This is a computational design run for a nanobody, a single-domain antibody fragment, aimed at a DUF1330 domain-containing protein from the bacterium Maritimibacter.

Target sequence: MGYEIEMRLWVRPGEDAGFQDYGSRTVAIMARHGARLLDVARPDAVNGPQEILRLRFPSQEAFGAYREDPALAALSDLRARVVKKTEVTA

Starting binder sequence: QVQLQESGGGLVQAGGSLRLSCAASGGTSDIYILAWFRQAPGKAREFAAGIRVSDGSTDYEDSVKGRFTISRDNAKNTMYLQMNSLKPEDTAVYYCAALVIPVEGGTLKELVYQYWGKGTQVTVSS

The predicted pose of the binder on its target:
């Protein structure tokens, strides 16, 4: 039981290293809110996402708390530089 | 915060052996996977071996299978990489890495690791 989400992330050209840094930092924050990583994919489709994460949080409220964590907000400049687009589905 | 310290690197002749160590400290109860990566001159950093803390299961890159053995001492929070039958192409900086989220799926080499050591040089002469 839990709140499962899928995150699809498009990476800006030339920002692979910064995106790995961003991903490392956000995963640590997700873990603090009880998230589990169910799967990772890195598709090679031209117009598709470069990374797909499947995650389970303990509850929708836990995901909400993650979304509002000040540590995540502190990454907003890094996110803007490295992430082109994010899609989240529940 | 998890801190990782590698040791055991050095110069060895081809066919020889080395054992690398990675001592973990700080938030070590948050570690779910420990891994070794390596970076040869002019190449991207690549996965060599990994071990799941929960059950001790391991995974290896094909080029090192049968020659390298990853192990862990749970009591000491220390991971080891026993490297046998070393070849010049094993020359690289070896990095210890830690993943701090529980994982159910995926291969260990595709995961994003959050904490890294500073690396230890391994040089294999012909």
């Amino acid at each position: 039981m839990g709140y499962e989400i899928e995150m699809r992330l498009w990476v800006r050209p030339g920002e692979d290293a910064g995106f790995q840094d961003y991903g490392s930092r956000t995963v640590a924050i997700m873990a603090r809110h009880g998230a589990r990583l169910l799967d990772v994919a890195r598709p090679d489709a031209v117009n598709g996402p470069q990374e797909i994460l499947r995650l389970r949080f303990p509850s929708q409220e836990a995901f909400g708390a993650y979304r509002e964590d000040p540590a995540l907000a502190a990454l907003s400049d890094l996110r803007a530089r490295v992430v082109k687009k994010t899609e989240v589905t529940a | 915060q998890v801190q990782l310290q590698e040791s055991g690197g050095g110069l060895v002749q081809a066919g020889g052996s080395l054992r690398l160590s990675c001592a973990a400290s700080g938030g070590t109860s948050d570690i779910y996977i420990l891994a070794w990566f390596r970076q040869a001159p002019g190449k991207a950093r690549e996965f060599a071996a990994g071990i799941r803390v929960s059950d001790g299961s391991t995974d290896y890159e094909d080029s090192v299978k049968g020659r390298f053995t990853i192990s862990r001492d749970n009591a000491k929070n220390t991971m080891y990489l026993q490297m046998n039958s070393l070849k010049p192409e094993d020359t690289a900086v070896y990095y210890c890495a830690a993943l701090v989220i529980p994982v159910e799926g995926g291969t260990l080499k595709e995961l994003v690791y959050q904490y890294w050591g500073k690396g230890t040089q391994v040089t294999v002469s012909s």

Residues are numbered sequentially along each chain as shown, not by an antibody scheme. Every structure and every ranking described here was computed; nothing was measured at the bench.

The site on the target combines a helix, running through S24, V27, A28 and A31, with a neighbouring strand, R36 to V40. R56 lies on another strand, and A35 and R42 sit in loops. The surface is greasy in places but rich in arginine. In the starting design, all the listed contacts came from the binder's long third loop, CDR3. Its I101 sat against V27, A31, A35, R36 and L37; E104 formed salt bridges with R36 and R56; and Q114 met S24, V27 and A28. Backbone hydrogen bonds from P102, E104 and G105 ran along the target's strand.

Each variant below was built on the best design so far, called the template. At first, that is the starting binder.

## Trial 1: P102I + G105S

Both substitutions fell in CDR3. P102 rested on the target's R36 and shared a backbone-to-backbone hydrogen bond with L37, while G105 made the same kind of bond with L38.

The P102I + G105S variant was predicted to be a far weaker binder than the template, which stayed as it was. The model did not settle on a reliable pose, so no new contacts can be read. Both replacements are bulkier than what they replaced, which may have disturbed this closely paired stretch.

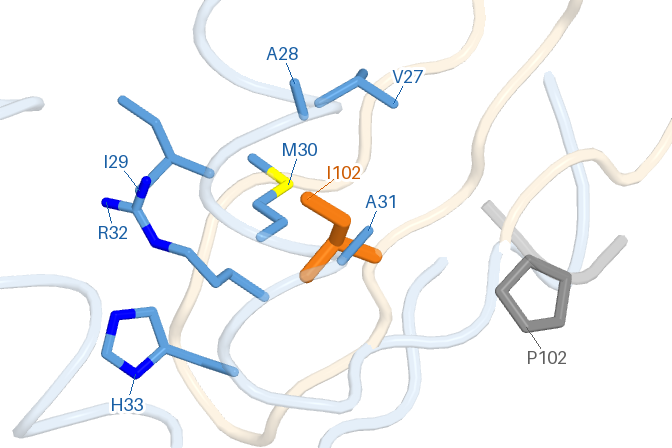
Close-up of P102I laid onto the earlier design's pose, near target residues V27, A28, M30 and A31, with the old side chain in gray, the new one in orange and the target's residues in blue. Only one of the repeated predictions is pictured each time, with dashes for its possible hydrogen bonds; only those that persist from model to model count as bonds in the text.

## Trial 2: I101L + G106L

I101 was the greasy centre of the loop, touching the target's V27, A31, A35, R36 and L37. G106, further along CDR3, had only glancing contact with D39.

If I101L + G106L is applied to the binder, binding is predicted to go down sharply. The template was kept. Again the pose was too uncertain to show what replaced the old contacts. Leucine is as greasy as isoleucine but differently shaped, and G106L adds bulk beside a charged residue; either could have contributed.

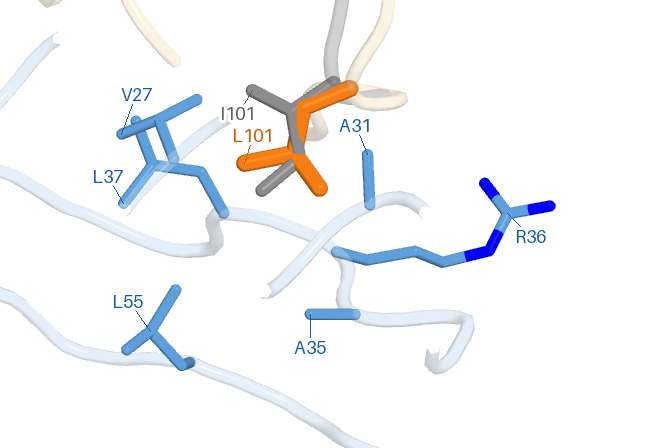
Close-up of I101L with target residues V27, A31, A35, R36 and L37.

## Trial 3: K109R

K109 sat in CDR3 without a lasting contact to the target. The substitution exchanged one positively charged side chain for another.

Taken on its own, K109R appeared to favor binding in the prediction, and it was carried forward into the template. R109 made no steady contact either, so the interface does not explain the gain.

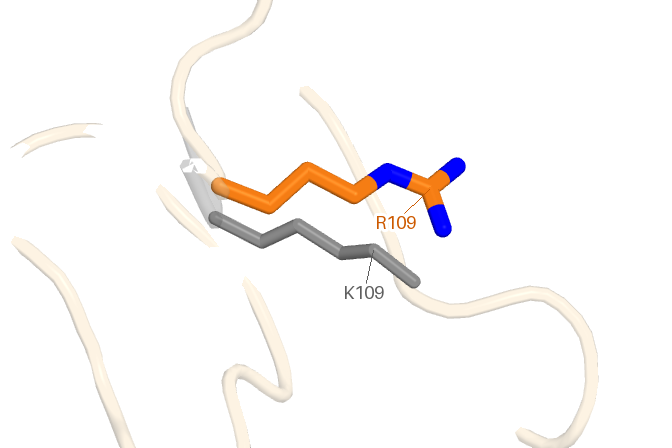
Close-up of K109R, where no target residue is close enough to be drawn.

## Trial 4: P102F + E110Y

P102 still covered the target's R36 and paired with L37 through the backbone. E110, near the far end of CDR3, made a backbone hydrogen bond to R42.

The model suggested that P102F + E110Y leaves affinity for the target far lower than before, and the template did not change. No dependable pose emerged. Two large aromatic rings may simply have been too much bulk for this loop, though the pair cannot be separated.

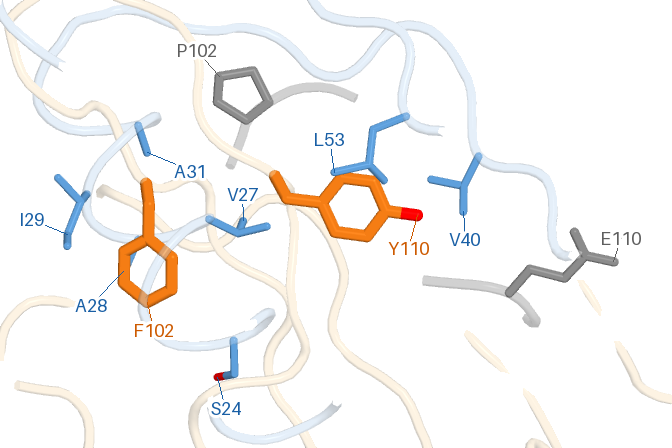
Close-up of P102F and E110Y laid onto the earlier design's pose, near target residues S24, V27, A31 and V40.

## Trial 5: E110T

Here position 110 was changed alone. E110 offered its backbone, not its side chain, to the target's R42.

The E110T variant — drop; it was predicted to bind the target worse. The template stood. T110 kept the same backbone bond to R42, so the listed contacts do not account for the loss. Removing a negative charge close to an arginine is one possible reason.

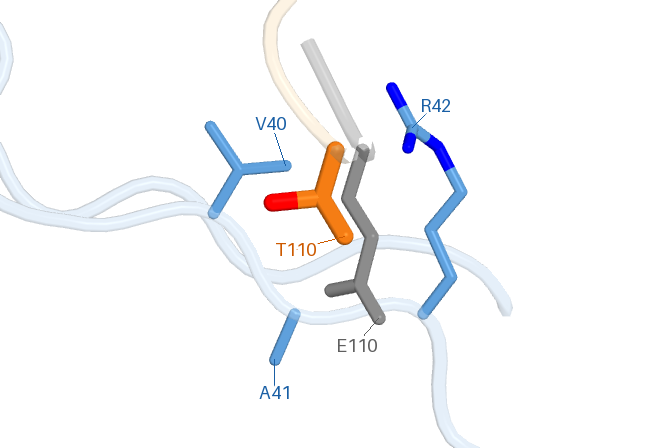
Close-up of E110T with target residues V40, A41 and R42.

## Trial 6: E110F + Q114T

E110 again had its backbone bond to R42. Q114, near the end of CDR3, lay against the target's S24, V27 and A28.

This variant was predicted to be about equal to the template in binding, so the template was retained. F110 now lay against R42 with its side chain, and the shorter T114 swapped its broader contact for a hydrogen bond to the backbone of S24. The new contacts may have roughly paid for the old ones.

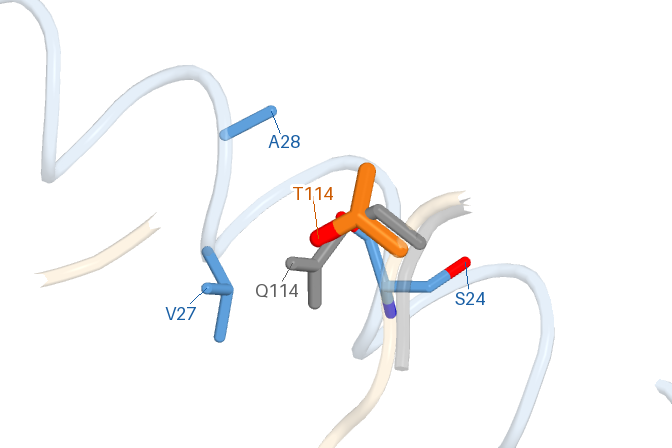
Close-up of Q114T with target residues S24, V27 and A28.

## Trial 7: V103H + G106Y

V103 put a small greasy side chain against the target's L37. G106 made no steady contact in this template.

If V103H + G106Y is applied to the binder, binding is predicted to go down. The template was unchanged, and the variant's contacts could not be read with confidence. Histidine is more polar than valine, a likely poorer partner for L37, but the added tyrosine may also have mattered.

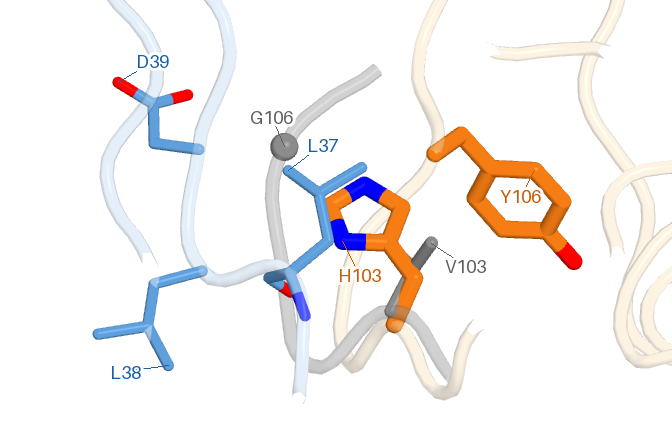
Close-up of V103H and G106Y with target residues L37, L38 and D39.

## Trial 8: E104Q

E104 carried the loop's salt bridges to the target's R36 and R56. It also touched L38 and paired with L37 through the backbone.

Taken on its own, E104Q appeared to disfavor binding strongly, according to the prediction, and the template remained in place. The placement of Q104 was unreliable. Glutamine is close to glutamate in size but has no charge, so the probable cost was the loss of both salt bridges.

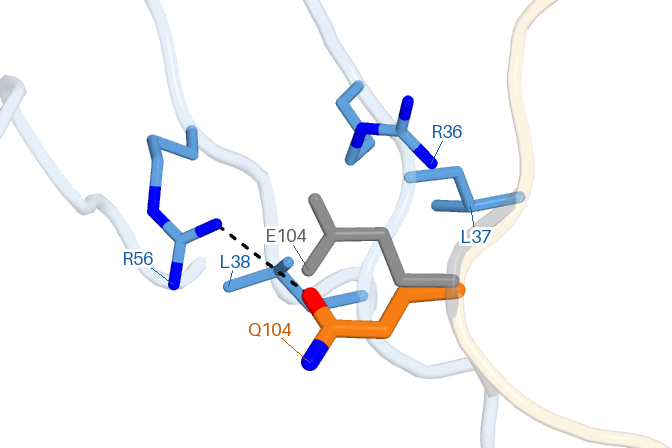
Close-up of E104Q with target residues R36, L37, L38 and R56.

## Trial 9: I101L + E110N

Leucine returned at position 101, in place of the isoleucine that met V27, A31, A35, R36 and L37. Its partner changed E110, whose backbone bonded to R42.

The model suggested that I101L + E110N leaves affinity far lower than before, so the template was kept. The interface was not confidently resolved. The shape of leucine may suit the greasy patch less well, but E110N also removed a negative charge, and the two effects cannot be told apart.

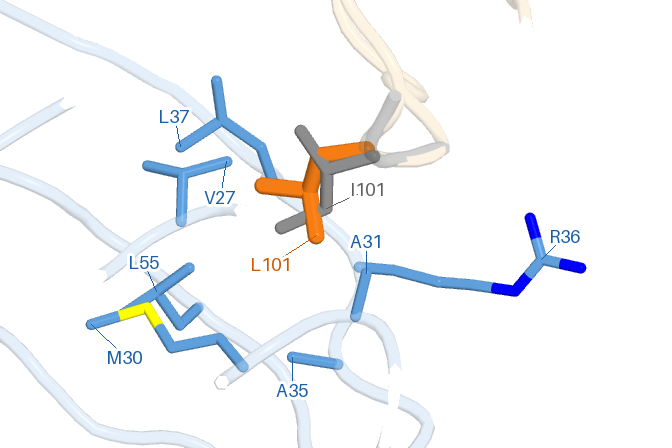
Close-up of I101L with target residues V27, M30, A31, A35, R36, L37 and L55.

## Trial 10: I101R + E104V

This pair changed both the greasy I101 and the acidic E104, the residue bridging R36 and R56 on the target.

The I101R + E104V variant — drop; it was predicted to bind the target far worse. The template held, and no trustworthy pose was found. The pair put a positive charge where a greasy side chain had been and removed the negative charge facing two arginines, a probable mismatch on both counts.

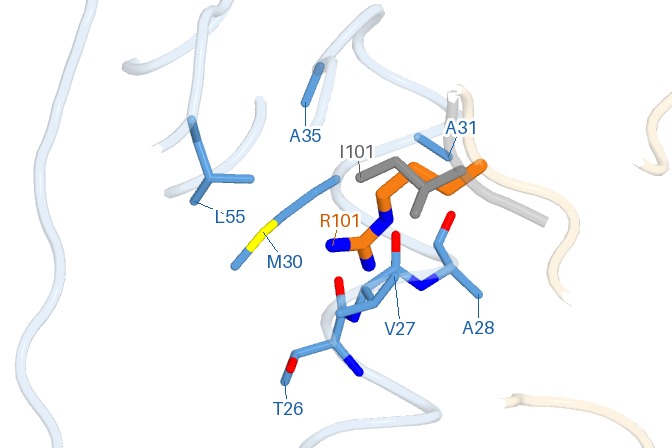
Close-up of I101R laid onto the earlier design's pose, near target residues V27, M30, A31, A35 and L55.

## Trial 11: L111S + Y115F

L111 had only marginal contact with the target's L37, V40 and R42. Y115, near the end of CDR3, had no steady contact.

The L111S + Y115F variant was predicted to be a stronger binder than the template, and both substitutions were carried forward. The pose shifted. The backbone of S111 now bonded to R42, replacing the bond from E110, and F115 rested on S24. Elsewhere, Q1 reached R25, D30 formed a salt bridge with R32, and R109 formed one with D39. Contacts from V112 and Y113 to S24 were lost. The new charge pairs may have helped, but the credit cannot be divided between the two substitutions.

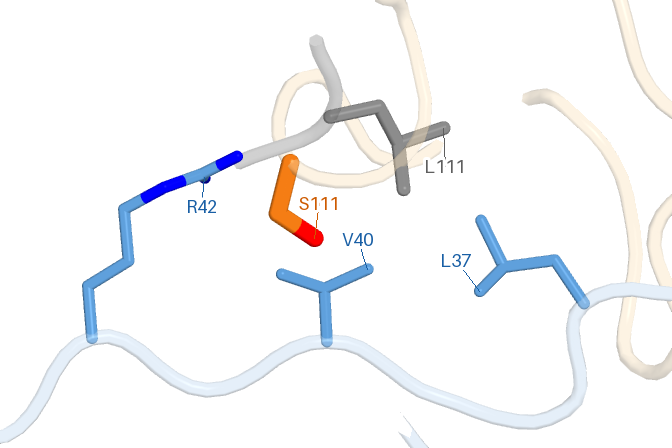
Close-up of L111S with target residues L37, V40 and R42.

## Trial 12: I101M + E110T

I101 still touched V27, A31, A35, R36 and L37. After the shift in pose, E110 no longer had a steady contact with the target.

If I101M + E110T is applied to the binder, binding is predicted to go down sharply. The template was retained. With no reliable pose, the contacts offer no explanation, and the pair leaves open which substitution did the harm.

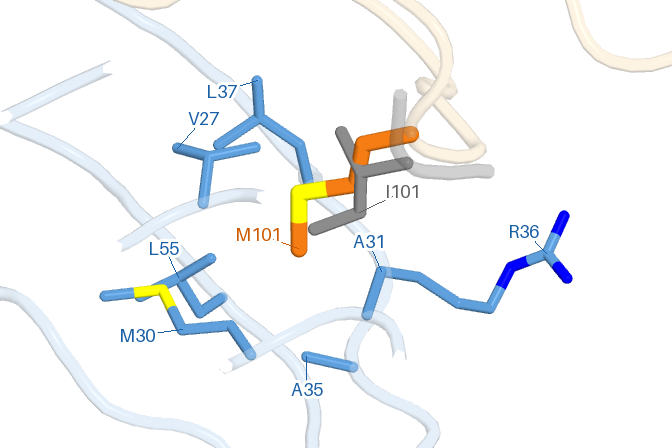
Close-up of I101M with target residues V27, M30, A31, A35, R36, L37 and L55.

## Trial 13: I101M

The same methionine was then tried alone, replacing I101 and its contacts with V27, A31, A35, R36 and L37.

Taken on its own, I101M appeared to disfavor binding strongly in the prediction, and the template stayed. Yet M101 kept every old contact and added M30 and L55, while R109 gained a hydrogen bond to the backbone of L38. Lost were Q1 against R25, the D30 to R32 salt bridge, and V100 against A28. The longer side chain may have gained reach at the expense of contacts elsewhere.

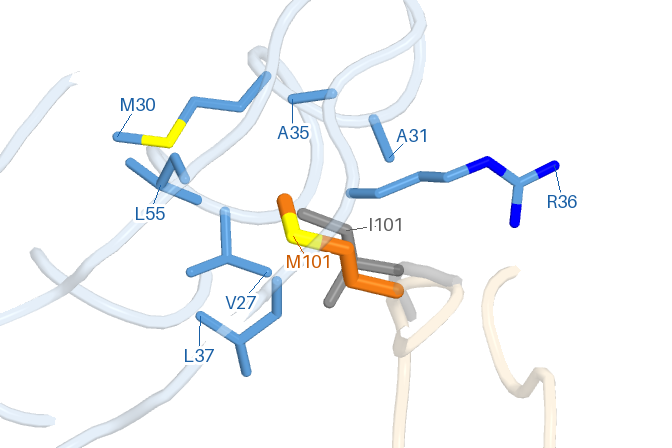
Close-up of I101M with target residues V27, M30, A31, A35, R36, L37 and L55.

## Trial 14: E104D

E104 was changed again, this time to the other acidic residue. The glutamate bridged R36 and R56, touched L38 and paired with L37 through the backbone.

The model suggested that E104D leaves affinity for the target about where it was, so the template was not replaced. D104 reproduced all of those contacts. Keeping the negative charge is the likely reason so little changed, despite the shorter side chain.

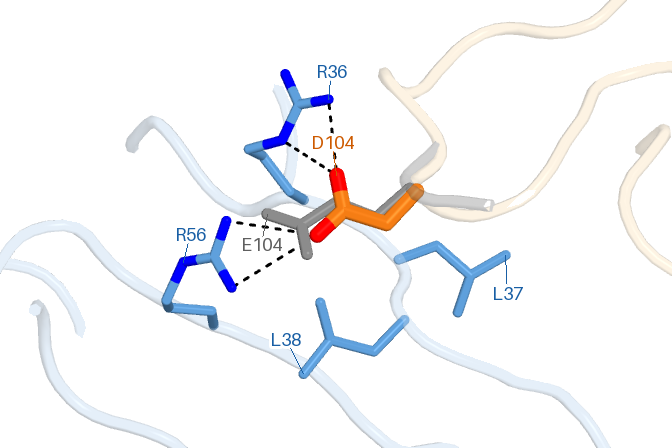
Close-up of E104D with target residues R36, L37, L38 and R56.

## Trial 15: L34M + I101M

L34, in CDR1, made no steady contact with the target. I101 kept its place against V27, A31, A35, R36 and L37.

The L34M + I101M variant — drop; it was predicted to bind the target far worse, leaving the template unchanged. M34 remained out of contact, and M101 again added M30 and L55. The D30 to R32 salt bridge disappeared, which may be part of the cost.

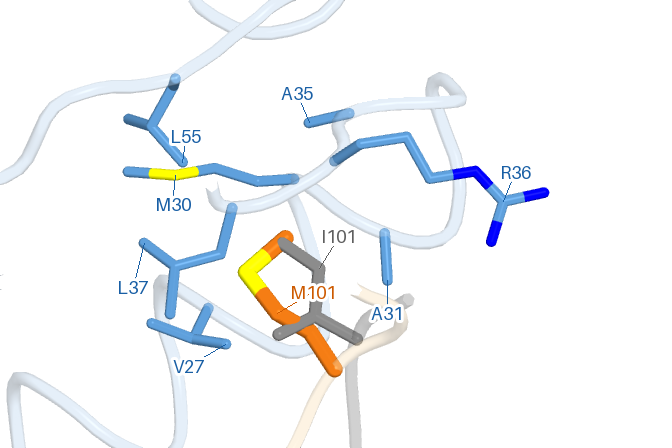
Close-up of I101M with target residues V27, M30, A31, A35, R36, L37 and L55.

## Trial 16: F115L

F115, introduced in trial 11, rested on the target's S24. This substitution replaced its aromatic ring with a smaller greasy side chain.

The F115L variant was predicted to be a stronger binder than the template, and L115 was carried forward. The contacts do not explain why: L115 only grazed S24, and the D30 to R32 salt bridge was lost.

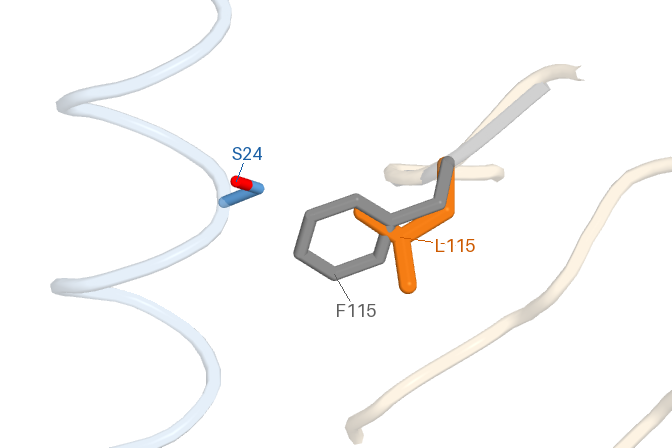
Close-up of F115L with target residue S24.

## Trial 17: R52D + T107Y

R52, in CDR2, and T107, in CDR3, both lacked steady contact with the target.

If R52D + T107Y is applied to the binder, binding is predicted to go up, and both substitutions entered the template. Neither new residue made a steady contact, but the backbone of V103 gained a hydrogen bond to R36. Exchanging a positive charge for a negative one may suit an arginine-rich target, though T107Y could equally have contributed.

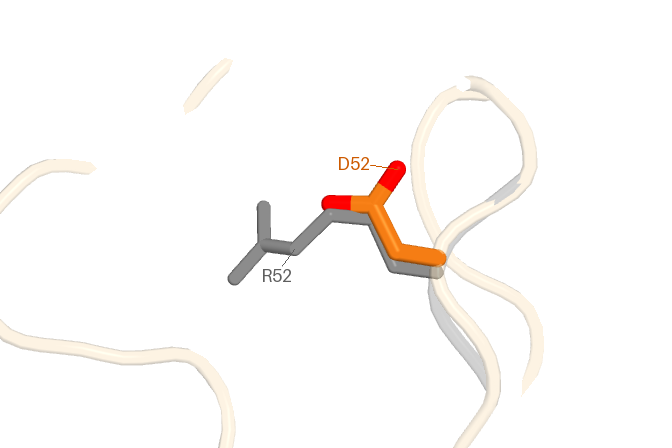
Close-up of R52D, where no target residue is close enough to be drawn.

## Trial 18: I33V + I101M

I33, in CDR1, had no steady contact with the target. I101 still met V27, A31, A35, R36 and L37.

Taken together, I33V + I101M appeared to disfavor binding in the prediction, and the template was kept. V33 stayed out of contact, while M101 once more reached M30 and L55. The V103 backbone bond to R36 was lost, a plausible part of the penalty.

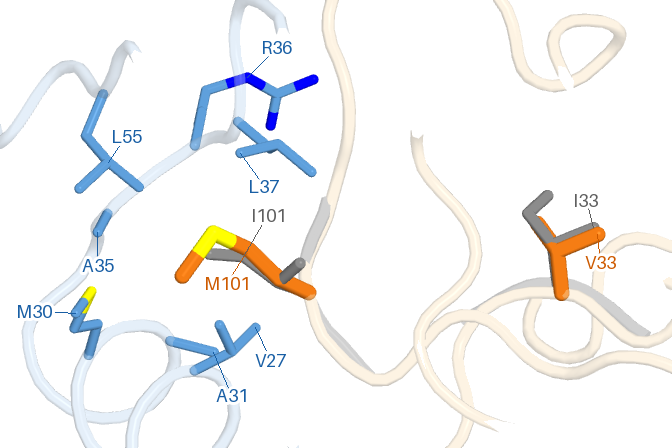
Close-up of I33V and I101M with target residues V27, M30, A31, A35, R36, L37 and L55.

## Trial 19: I101M + L108S

I101 held the same greasy contacts as before, and L108, also in CDR3, had no steady contact with the target.

The model suggested that I101M + L108S leaves affinity for the target lower than before, so the template stood. M101 again picked up M30 and L55, V100 touched V27, and S111 touched V40. The V103 backbone bond to R36 went missing. As in trial 18, extra contact around position 101 did not make up for the rest.

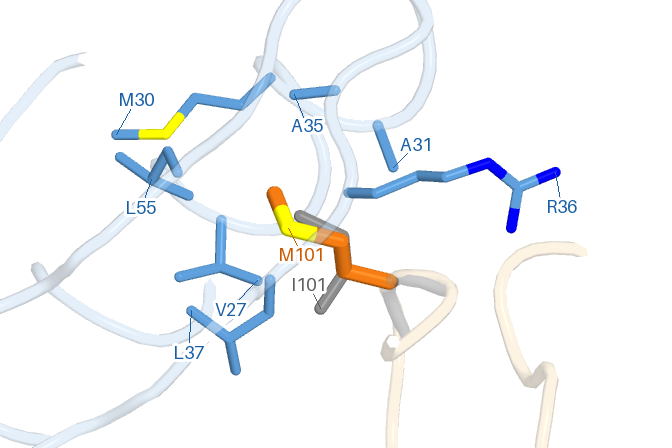
Close-up of I101M with target residues V27, M30, A31, A35, R36, L37 and L55.

## The final design

The best design overall was the template from trial 17, carrying R52D, T107Y, K109R, L111S and Y115L relative to the start. It was predicted to bind far better than the starting binder.

Final binder sequence: QVQLQESGGGLVQAGGSLRLSCAASGGTSDIYILAWFRQAPGKAREFAAGIDVSDGSTDYEDSVKGRFTISRDNAKNTMYLQMNSLKPEDTAVYYCAALVIPVEGGYLRESVYQLWGKGTQVTVSS

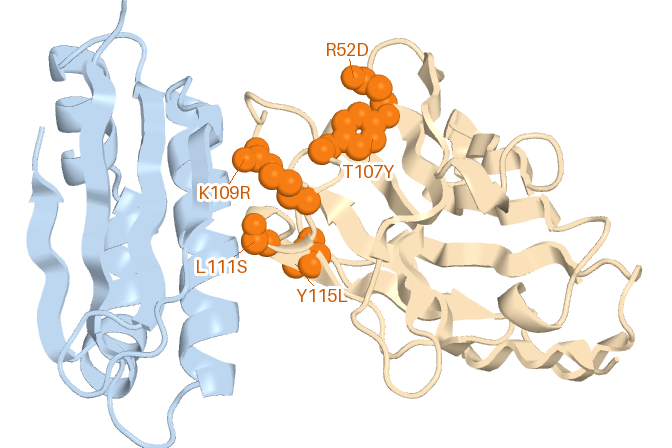
The whole final complex, with the target in pale blue, the binder in pale orange and the side chains that differ from the start shown as orange spheres.

## What this target wants from a binder

The predictions favor a CDR3 that pairs with the target's strand at R36 to L38 while filling the greasy ground beside its helix.

Position 101 wants isoleucine. Methionine was predicted to be worse alone and in every pair, even though it touched more of the target. Leucine and arginine also fared badly, but only alongside other substitutions. Counting contacts is therefore a poor guide here.

Position 104 wants a negative charge facing R36 and R56. Aspartate served about as well as glutamate, whereas neutral glutamine was predicted to be much worse.

Proline at 102 and valine at 103 look worth keeping, as does glycine at 105, though each was tested only in pairs. At 109, arginine was favored over lysine and later paired with D39. At 115, leucine was favored over phenylalanine, for reasons the contacts do not show. Serine at 111 arrived with another substitution, as did aspartate at 52 and tyrosine at 107, so their separate merits remain open.

Position 110 is less clear: threonine alone was predicted to be worse, while phenylalanine paired with Q114T made little difference. The things to avoid are losing the acid at 104 and reshaping the side chain at 101.